Student: The target is acyl-CoA thioesterase from Campylobacter.

Target sequence: MNEYDESLQDIGLIDSAEIFQGLLNIPATINSTLCGGIVDMKPNYAKTTLMTSNEMVFDDEKLVHGGFIFGAAEWAAHVAINTLHSVTIGAKVNLYAPAKVGDMVEFEAHAYYEESKKREVKVIGTIKEIKIFEGTYQIVVLEEHIFRLQQRKMTSDESQQ

Starting minibinder: DDDEEVEILIELVRRAKRIAKRIARNLGGGDNEDLIDEFQQILFRIENRIKNVKNPDKRKPFEYFLQLLFAFLRVVRRRIDDDDDDDS

Co-folded model of the target and the binder:
């Protein structure tokens, strides 16, 4: 790897989630290089952007693997919720058009049912204003981390047996 | 040339990130206006110098980083404005 490429890689490794950490109620440890950076955030709303890269290729024609589009949209959904202990439990998605490495994908997320434990977030992904992705994410807001909740539930079930 | 401009841009982006982290640690605290002013001046320097990079492949990552840095500034200023506009 030449010096120029390594320098850009250093900038790319330090990322939007880290910069926004003081504004996020969700973990800032996500890899923004793979999941995108925050362009705007408000209650129940997020706008993010993903610069697609060679790490995301599906084939030697530079087709971006759809899983990276799904994952970046899911990050936008969580930013829109911006609530501790939120977990994605389901999604319905459509990929309308391909992305090629080098494309900039913009995600716009709108979160619904603010008063509910089970939330819905609608995410639209675009390249140069053209819709390529649409997703609806089901996100639950838990009182504690899901792994701690699972551990307590297993202990309770064992006591009943 | 492009290599020299890129090295200057890398350092400016690194400075902007360091200041952004300080602003984020001090949200709701006193003296952020000086940090926010310094941050904004660095972003203008980045924006102006990006124009000197002739190769679009070298320029594009910096345009992306600048977009994200301006987004941070916008969100932080909105939060401060919302706090000041409260009749509390």
């Amino acid at each position: 790897m030449n010096e120029y490429d390594e320098s850009l890689q250093d900038i790319g490794l330090i990322d939007s989630a880290e910069i926004f950490q003081g504004l996020l109620n969700i973990p800032a440890t996500i890899n923004s290089t793979l999941c995108g950076g925050i362009v705007d955030m408000k209650p129940n709303y997020a706008k993010t952007t993903l610069m697609t890269s060679n790490e995301m290729v599906f084939d030697d024609e530079k087709l971006v693997h759809g899983g990276f589009i799904f994952g970046a949209a899911e990050w936008a959904a969580h930013v829109a919720i911006n609530t501790l202990h939120s977990v994605t439990i389901g999604a319905k998605v459509n990929l309308y058009a391909p992305a090629k490495v080098g494309d900039m994908v913009e995600f716009e997320a709108h979160a619904y049912y603010e008063e509910s434990k089970k939330r819905e977030v609608k995410v639209i992904g675009t390249i140069k204003e053209i819709k390529i992705f649409e997703g609806t994410y089901q996100i639950v807001v838990l009182e504690e981390h899901i792994f701690r909740l699972q551990q307590r539930k297993m202990t309770s079930d064992e006591s009943q047996q | 040339d492009d290599d020299e401009e890129v090295e200057i841009l890398i350092e400016l982006v690194r400075r902007a990130k360091r200041i952004a982290k300080r602003i984020a640690r001090n949200l709701g605290g006193g003296d952020n206006e000086d940090l926010i002013d310094e941050f904004q001046q660095i972003l203008f320097r980045i924006e102006n110098r990006i124009k000197n990079v002739k190769n679009p492949d070298k320029r594009k990552p910096f345009e992306y980083f600048l977009q994200l840095l301006f987004a941070f500034l916008r969100v932080v200023r909105r939060r401060i404005d919302d706090d000041d506009d409260d009749d509390s």

Tutor: All structures and binding effects here are predicted by computation, not measured in a laboratory.

Student: What does the binder substitution Phe65→Asn do? The phenylalanine, on helix 3, rests against the target's Ile11.

Tutor: This mutant is expected to be a stronger binder, and it becomes the parent sequence. Asn65 hydrogen-bonds to the backbone of the target's Gly12 and Ile14 and lies against Leu13 and Ile14. A loop often leaves backbone groups free to bond, so a polar side chain probably suits this one better than an aromatic ring.

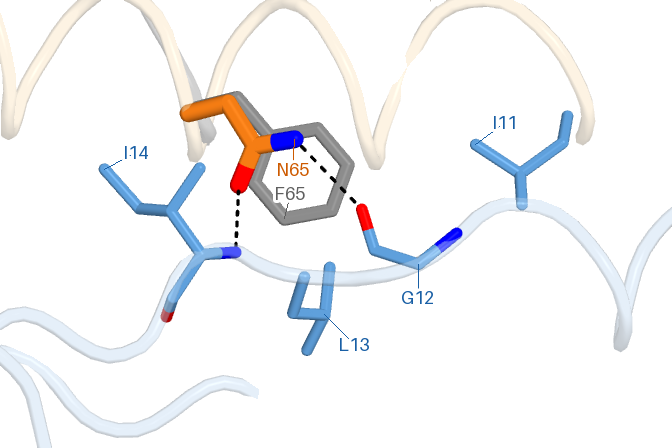
Phe65→Asn beside target residues Ile11 to Ile14, with the old side chain gray, the new one orange and the target's residues blue. Dashes in these pictures mark polar contacts in a single prediction; the discussion ignores those that don't recur across predictions.

Student: And Asp3→Lys + Asn65→Ser? Asp3, on helix 1, has no lasting contact with the target, while Asn65 holds that loop.

Tutor: The pair is expected to make a stronger binder, so both are carried forward. Ser65 keeps the backbone hydrogen bonds, and the binder's Pro61 and Phe62 now reach the target's Leu13 and Gly12, respectively. Lys3 finds no steady partner. The smaller serine may let the loop settle closer, though the effects of the two substitutions cannot be separated.

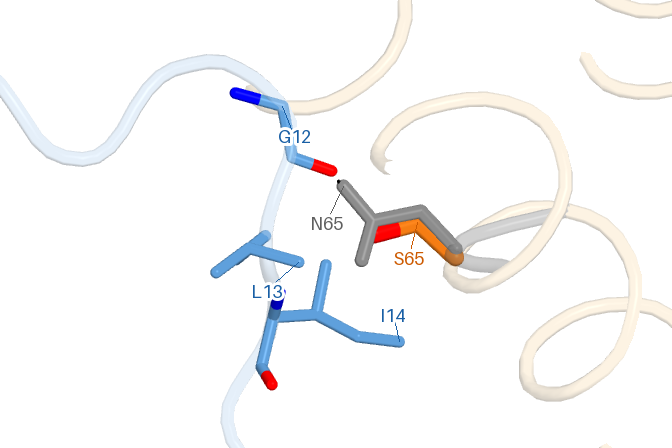
Asn65→Ser with the target's Gly12, Leu13 and Ile14.

Student: What about Glu7→Arg, where the helix 1 glutamate makes no regular contact with the target?

Tutor: Predicted binding is about the same, and the parent sequence stays. Arg7 doesn't engage the target either, which may be why reversing the charge matters so little.

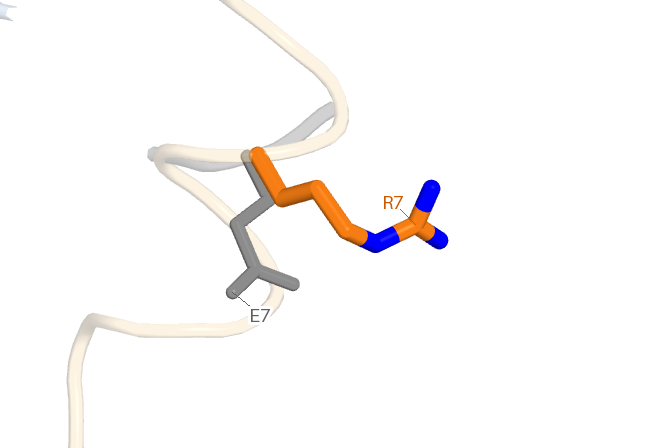
Glu7→Arg, with no target residue near enough to draw.

Student: Ala24, also on helix 1, just grazes the target's Ile19 and Gly22. How does Ala24→Asn fare?

Tutor: A stronger binder is expected, and Asn24 joins the parent sequence. Its amide hydrogen-bonds to the backbone of both target residues and sits against Gly22. The binder's Leu27 also gains contact with Gly22, its Leu69 with Ile19 and its Pro61 with Gly12, while its Lys21 fits less closely against Glu18. Glycine leaves the backbone of this target helix accessible, and asparagine likely exploits that with polar groups that alanine lacks.

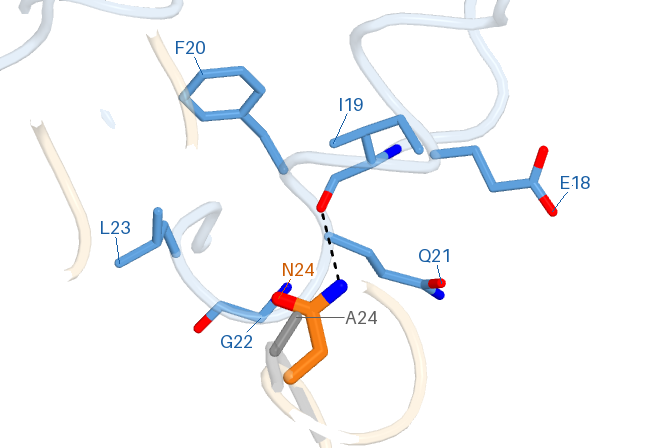
Ala24→Asn alongside target residues Glu18 to Leu23.

Student: What happens with Arg59→Lys? That helix 3 arginine has no consistent partner on the target.

Tutor: The mutant is expected to bind much as before and isn't kept. Lysine preserves the positive charge and likewise forms no lasting contact.

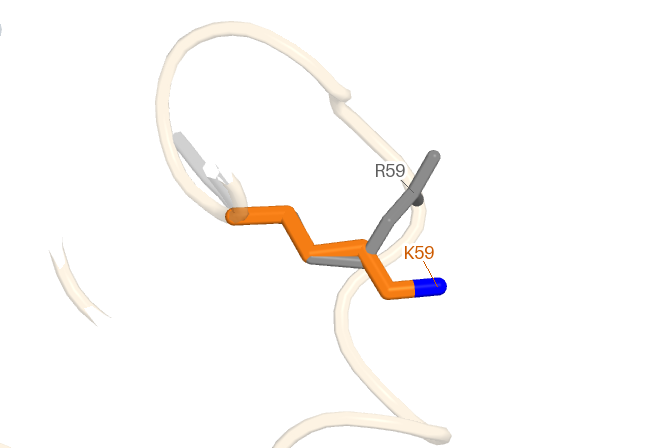
Arg59→Lys, with no target residue in drawing range.

Student: And Arg74→Lys, further along helix 3? The arginine hydrogen-bonds to the backbone of the target's Val39.

Tutor: Neither a stronger nor a weaker binder is expected, so Arg74 stays. Lysine retains that bond and adds a salt bridge with the target's Asp40. Either long, positive side chain seems able to serve this strand, and the salt bridge may add little because charged groups must give up water to pair.

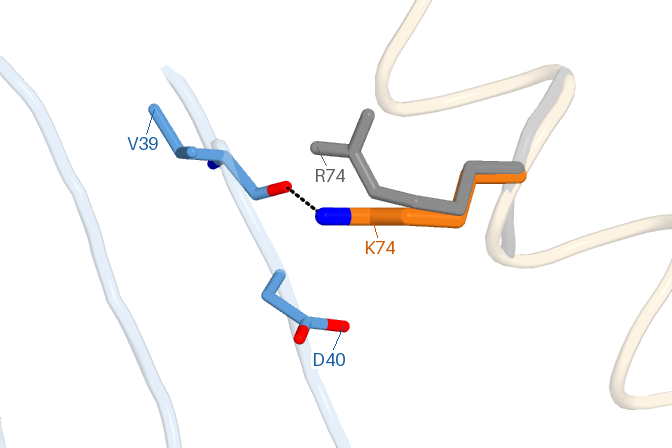
Arg74→Lys next to the target's Val39 and Asp40.

Student: Phe70 is on helix 3 too, without a steady hold on the target. What comes of Phe70→Arg?

Tutor: Expected binding is essentially unchanged, and the parent sequence stands. Arg70 also stays out of the interface, which probably explains the tolerance. The binder's Pro61 loses touch with the target's Gly12, at no evident cost.

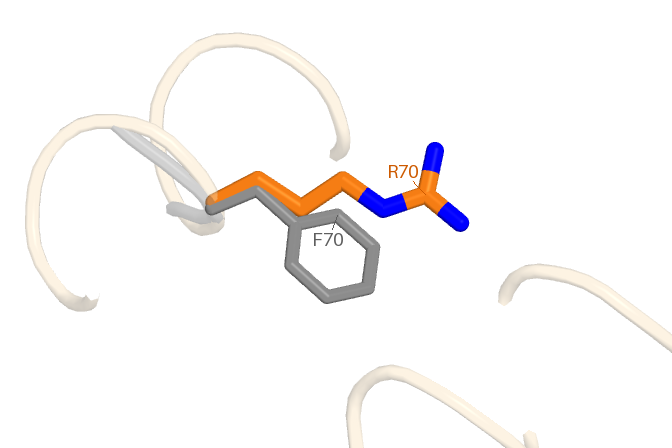
Phe70→Arg, with no target residue close enough to show.

Student: How about Pro61→Ala + Tyr64→Pro, both on helix 3? Pro61 lies against the target's Gly12 and Leu13. Tyr64 hydrogen-bonds to the target backbone at Gly37 and Thr49 and nestles among Thr49, Met51 and Met104.

Tutor: This is expected to be a far weaker binder, and it is dropped. Pro64 keeps none of the tyrosine's contacts, and Ala61 shifts to the target's Ile11. The binder's Lys60 lets go of the target's Met51 and Gly102, although some new contacts form elsewhere. Losing the tyrosine's ring and hydroxyl is the likely cause, especially as proline can distort a helix, but neither substitution appears alone.

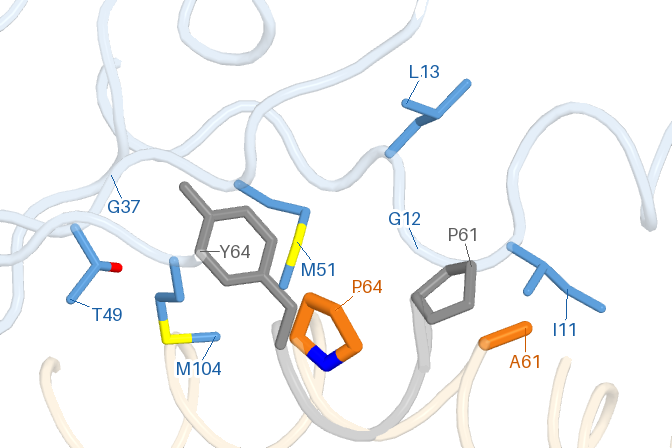
Pro61→Ala + Tyr64→Pro among target residues including Ile11, Gly37, Thr49, Met51 and Met104.

Student: On helix 1, Ile10 leans on the target's Gln9 and Asp10. What does Ile10→Leu do?

Tutor: It is expected to give a comparable binder, so isoleucine remains. Leu10 only brushes the target's Asp10 and Gly12, suggesting that a snug fit here contributes little.

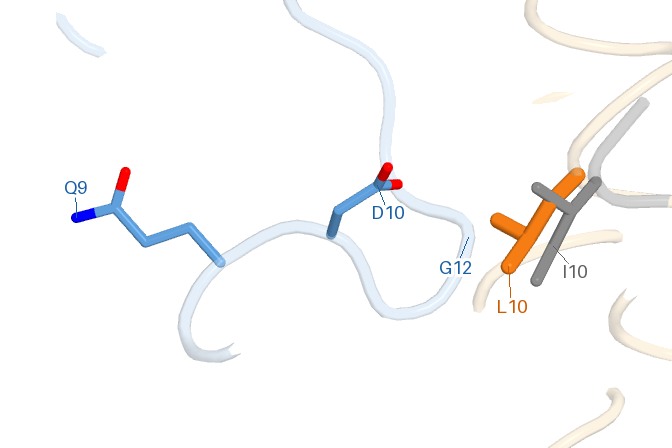
Ile10→Leu near the target's Gln9, Asp10 and Gly12.

Student: What of Glu7→Arg now that the parent sequence carries Asn24? Glu7 still has no stable target contact.

Tutor: Again, no real change in binding is predicted, and it isn't adopted. The arginine finds nothing to hold in this background either.

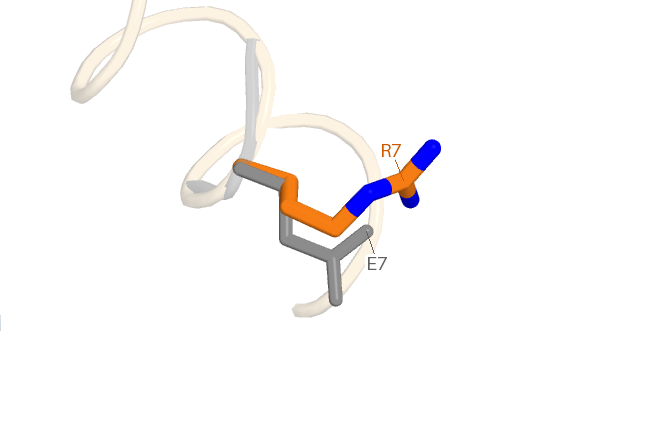
Glu7→Arg, with no target residue near enough to appear.

Student: And Pro61→Lys, replacing the proline that touches the target's Gly12 and Leu13?

Tutor: That mutant is expected to bind about as well as the parent sequence, which is retained. Lys61 contacts the target's Leu13 and Met51, plausibly through the hydrocarbon part of its side chain. Proline thus seems dispensable, which points further toward Tyr64→Pro as the trouble in the earlier pair.

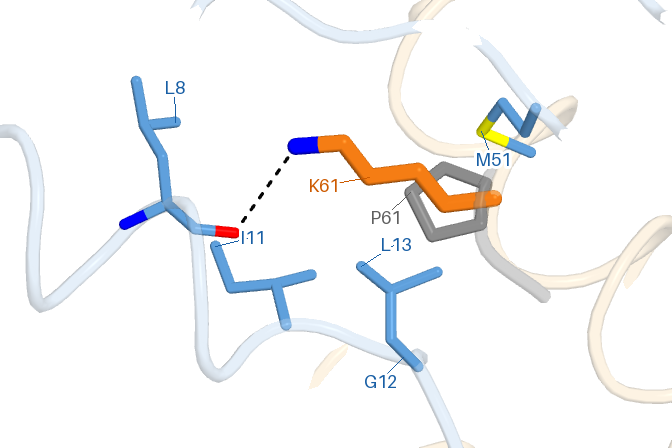
Pro61→Lys with the target's Leu8, Ile11, Gly12, Leu13 and Met51.

Student: What about Leu68→Glu + Arg78→Leu, on helix 3? Leu68 sits against the target's Ile14 and Gly37. Arg78 forms a salt bridge with the target's Asp40, bonds to the backbone of Met41 and lies beside the similarly charged Lys42.

Tutor: A much weaker binder is expected, and the pair is discarded. The mutant cannot be placed reliably on the target, so there are no new contacts to interpret. Glutamate would bring a charge into a nonpolar spot, and leucine could make neither of the arginine's polar bonds. Either or both could be responsible.

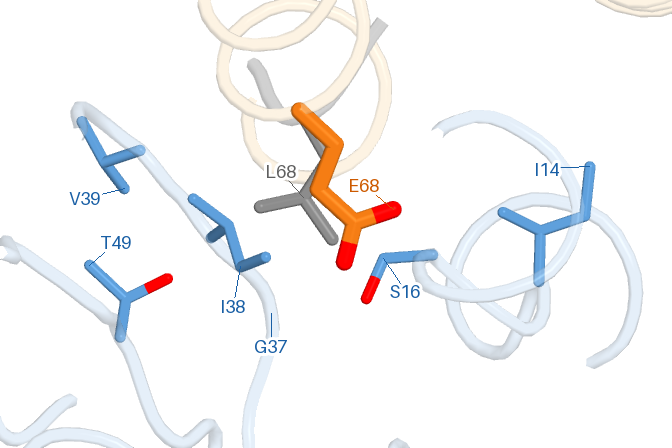
Leu68→Glu with target residues including Ile14, Ser16, Gly37 and Val39.

Student: How does Ser65→Trp + Leu68→Val turn out? Ser65 bonds to the target backbone at Gly12 and Ile14, and Leu68 touches Ile14 and Gly37.

Tutor: It is expected to be a far weaker binder, so neither substitution is kept. Trp65 lies against the target's Ile11, Ser16 and Ile19 without the serine's hydrogen bonds, and the binder's Pro61 and Phe62 lose their hold on the loop. Val68 still reaches Gly37 but misses Ile14. A bulky ring at position 65 probably displaces the loop, consistent with the starting phenylalanine, but the shorter valine may share the blame.

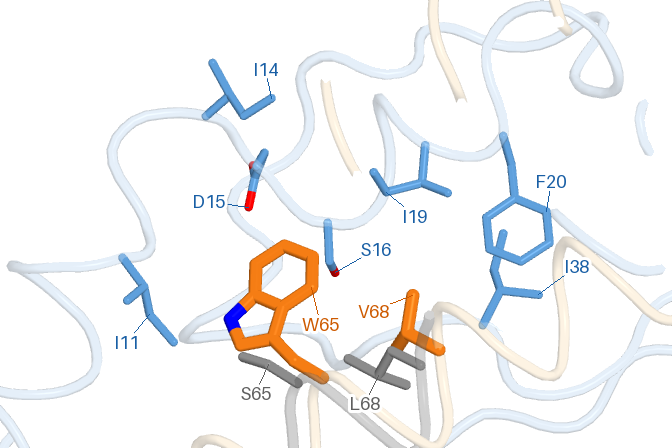
Ser65→Trp + Leu68→Val amid target residues including Ile11, Ile14, Ser16 and Ile19.

Student: And Lys60→Val + Pro61→Lys? Lys60, on helix 3, touches the target's Met51 and bonds to the backbone of Gly102, while Pro61 meets Gly12 and Leu13.

Tutor: Predicted binding stays roughly level, and the parent sequence is unchanged. Val60 only skims the target's Met51 and Met104, and Lys61 keeps contact with Leu13. The bond to Gly102 is gone, so it appears to be optional.

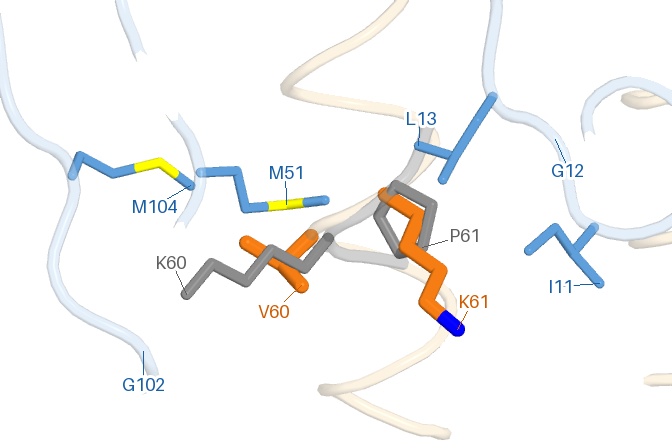
Lys60→Val + Pro61→Lys near target residues including Leu13, Met51, Gly102 and Met104.

Student: Val76, on helix 3, makes glancing contact with the target's Leu23. What follows from Val76→Ala?

Tutor: A binder of similar strength is expected, and valine stays. Alanine touches Leu23 just as lightly, so the extra methyl groups of valine probably do little at the interface.

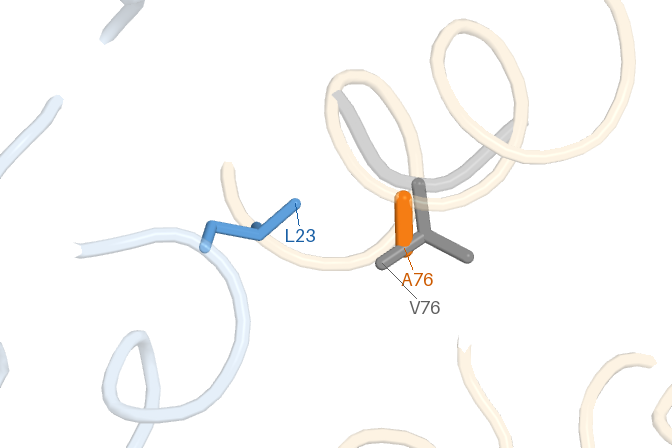
Val76→Ala beside the target's Leu23.

Student: What about Arg14→Thr on helix 1, where arginine hydrogen-bonds to the target's Gln9?

Tutor: The mutant is expected to be about as strong a binder and isn't carried forward. Thr14 also bonds to Gln9, so neither length nor positive charge seems necessary for that contact.

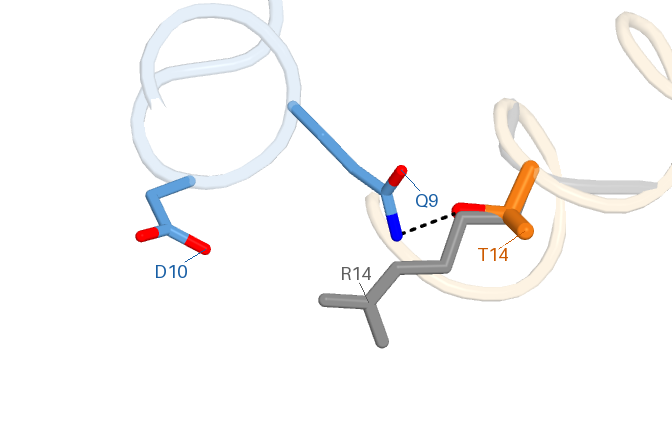
Arg14→Thr with the target's Gln9 and Asp10.

Student: Gln67, on helix 3, lightly brushes the target's Val39 and Thr49. How does Gln67→His compare?

Tutor: No appreciable difference in binding is expected, so glutamine remains. The histidine ring rests more fully on Val39, but that closer contact brings no predicted benefit, and the contacts alone don't say why.

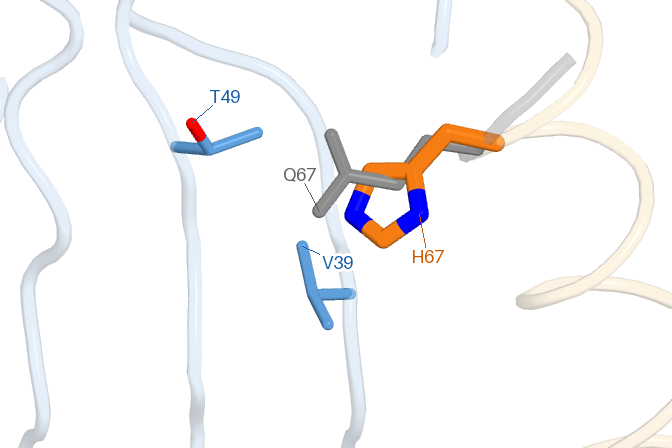
Gln67→His next to the target's Val39 and Thr49.

Student: Which design comes out best overall?

Tutor: The one carrying Asp3→Lys + Ala24→Asn + Phe65→Ser, which is expected to be a far stronger binder than the starting design.

Final sequence: DDKEEVEILIELVRRAKRIAKRINRNLGGGDNEDLIDEFQQILFRIENRIKNVKNPDKRKPFEYSLQLLFAFLRVVRRRIDDDDDDDS

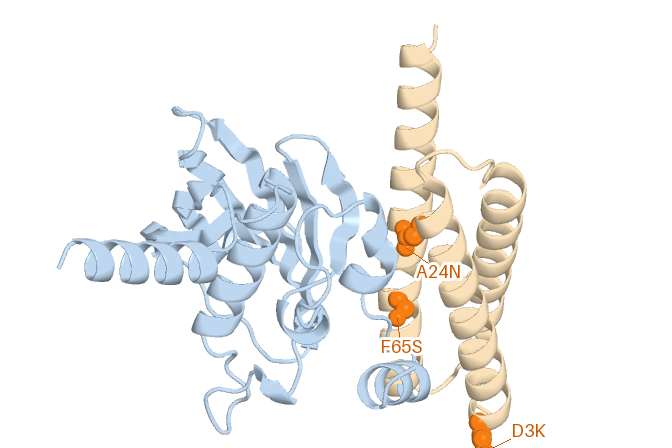
The final complex, with the target pale blue, the binder pale orange and side chains that differ from the start as orange spheres.

Student: So what does this target want from a binder?

Tutor: The predictions favor compact polar side chains where the target's backbone is accessible. That means serine or asparagine at binder position 65 for the loop from Gly12 to Ile14, and asparagine at position 24 for the helix at Ile19 and Gly22.

They also favor keeping the binder's Tyr64, with its ring and hydroxyl against the target's strands, nonpolar Leu68 against Ile14 and Gly37, and positive Arg78 beside Asp40, though that evidence comes from paired substitutions. The binder's Phe72 and Val75 cover a hydrophobic patch around the target's Phe20 and Leu23, but no mutant tests them.

Binder positions 7, 10, 14, 59, 60, 61, 67, 70, 74 and 76 each tolerate a substitution without predicted gain. The combinations to avoid are those that put proline at 64, crowd 65 with a large ring while shortening 68, or place a charge at 68 while removing the arginine at 78.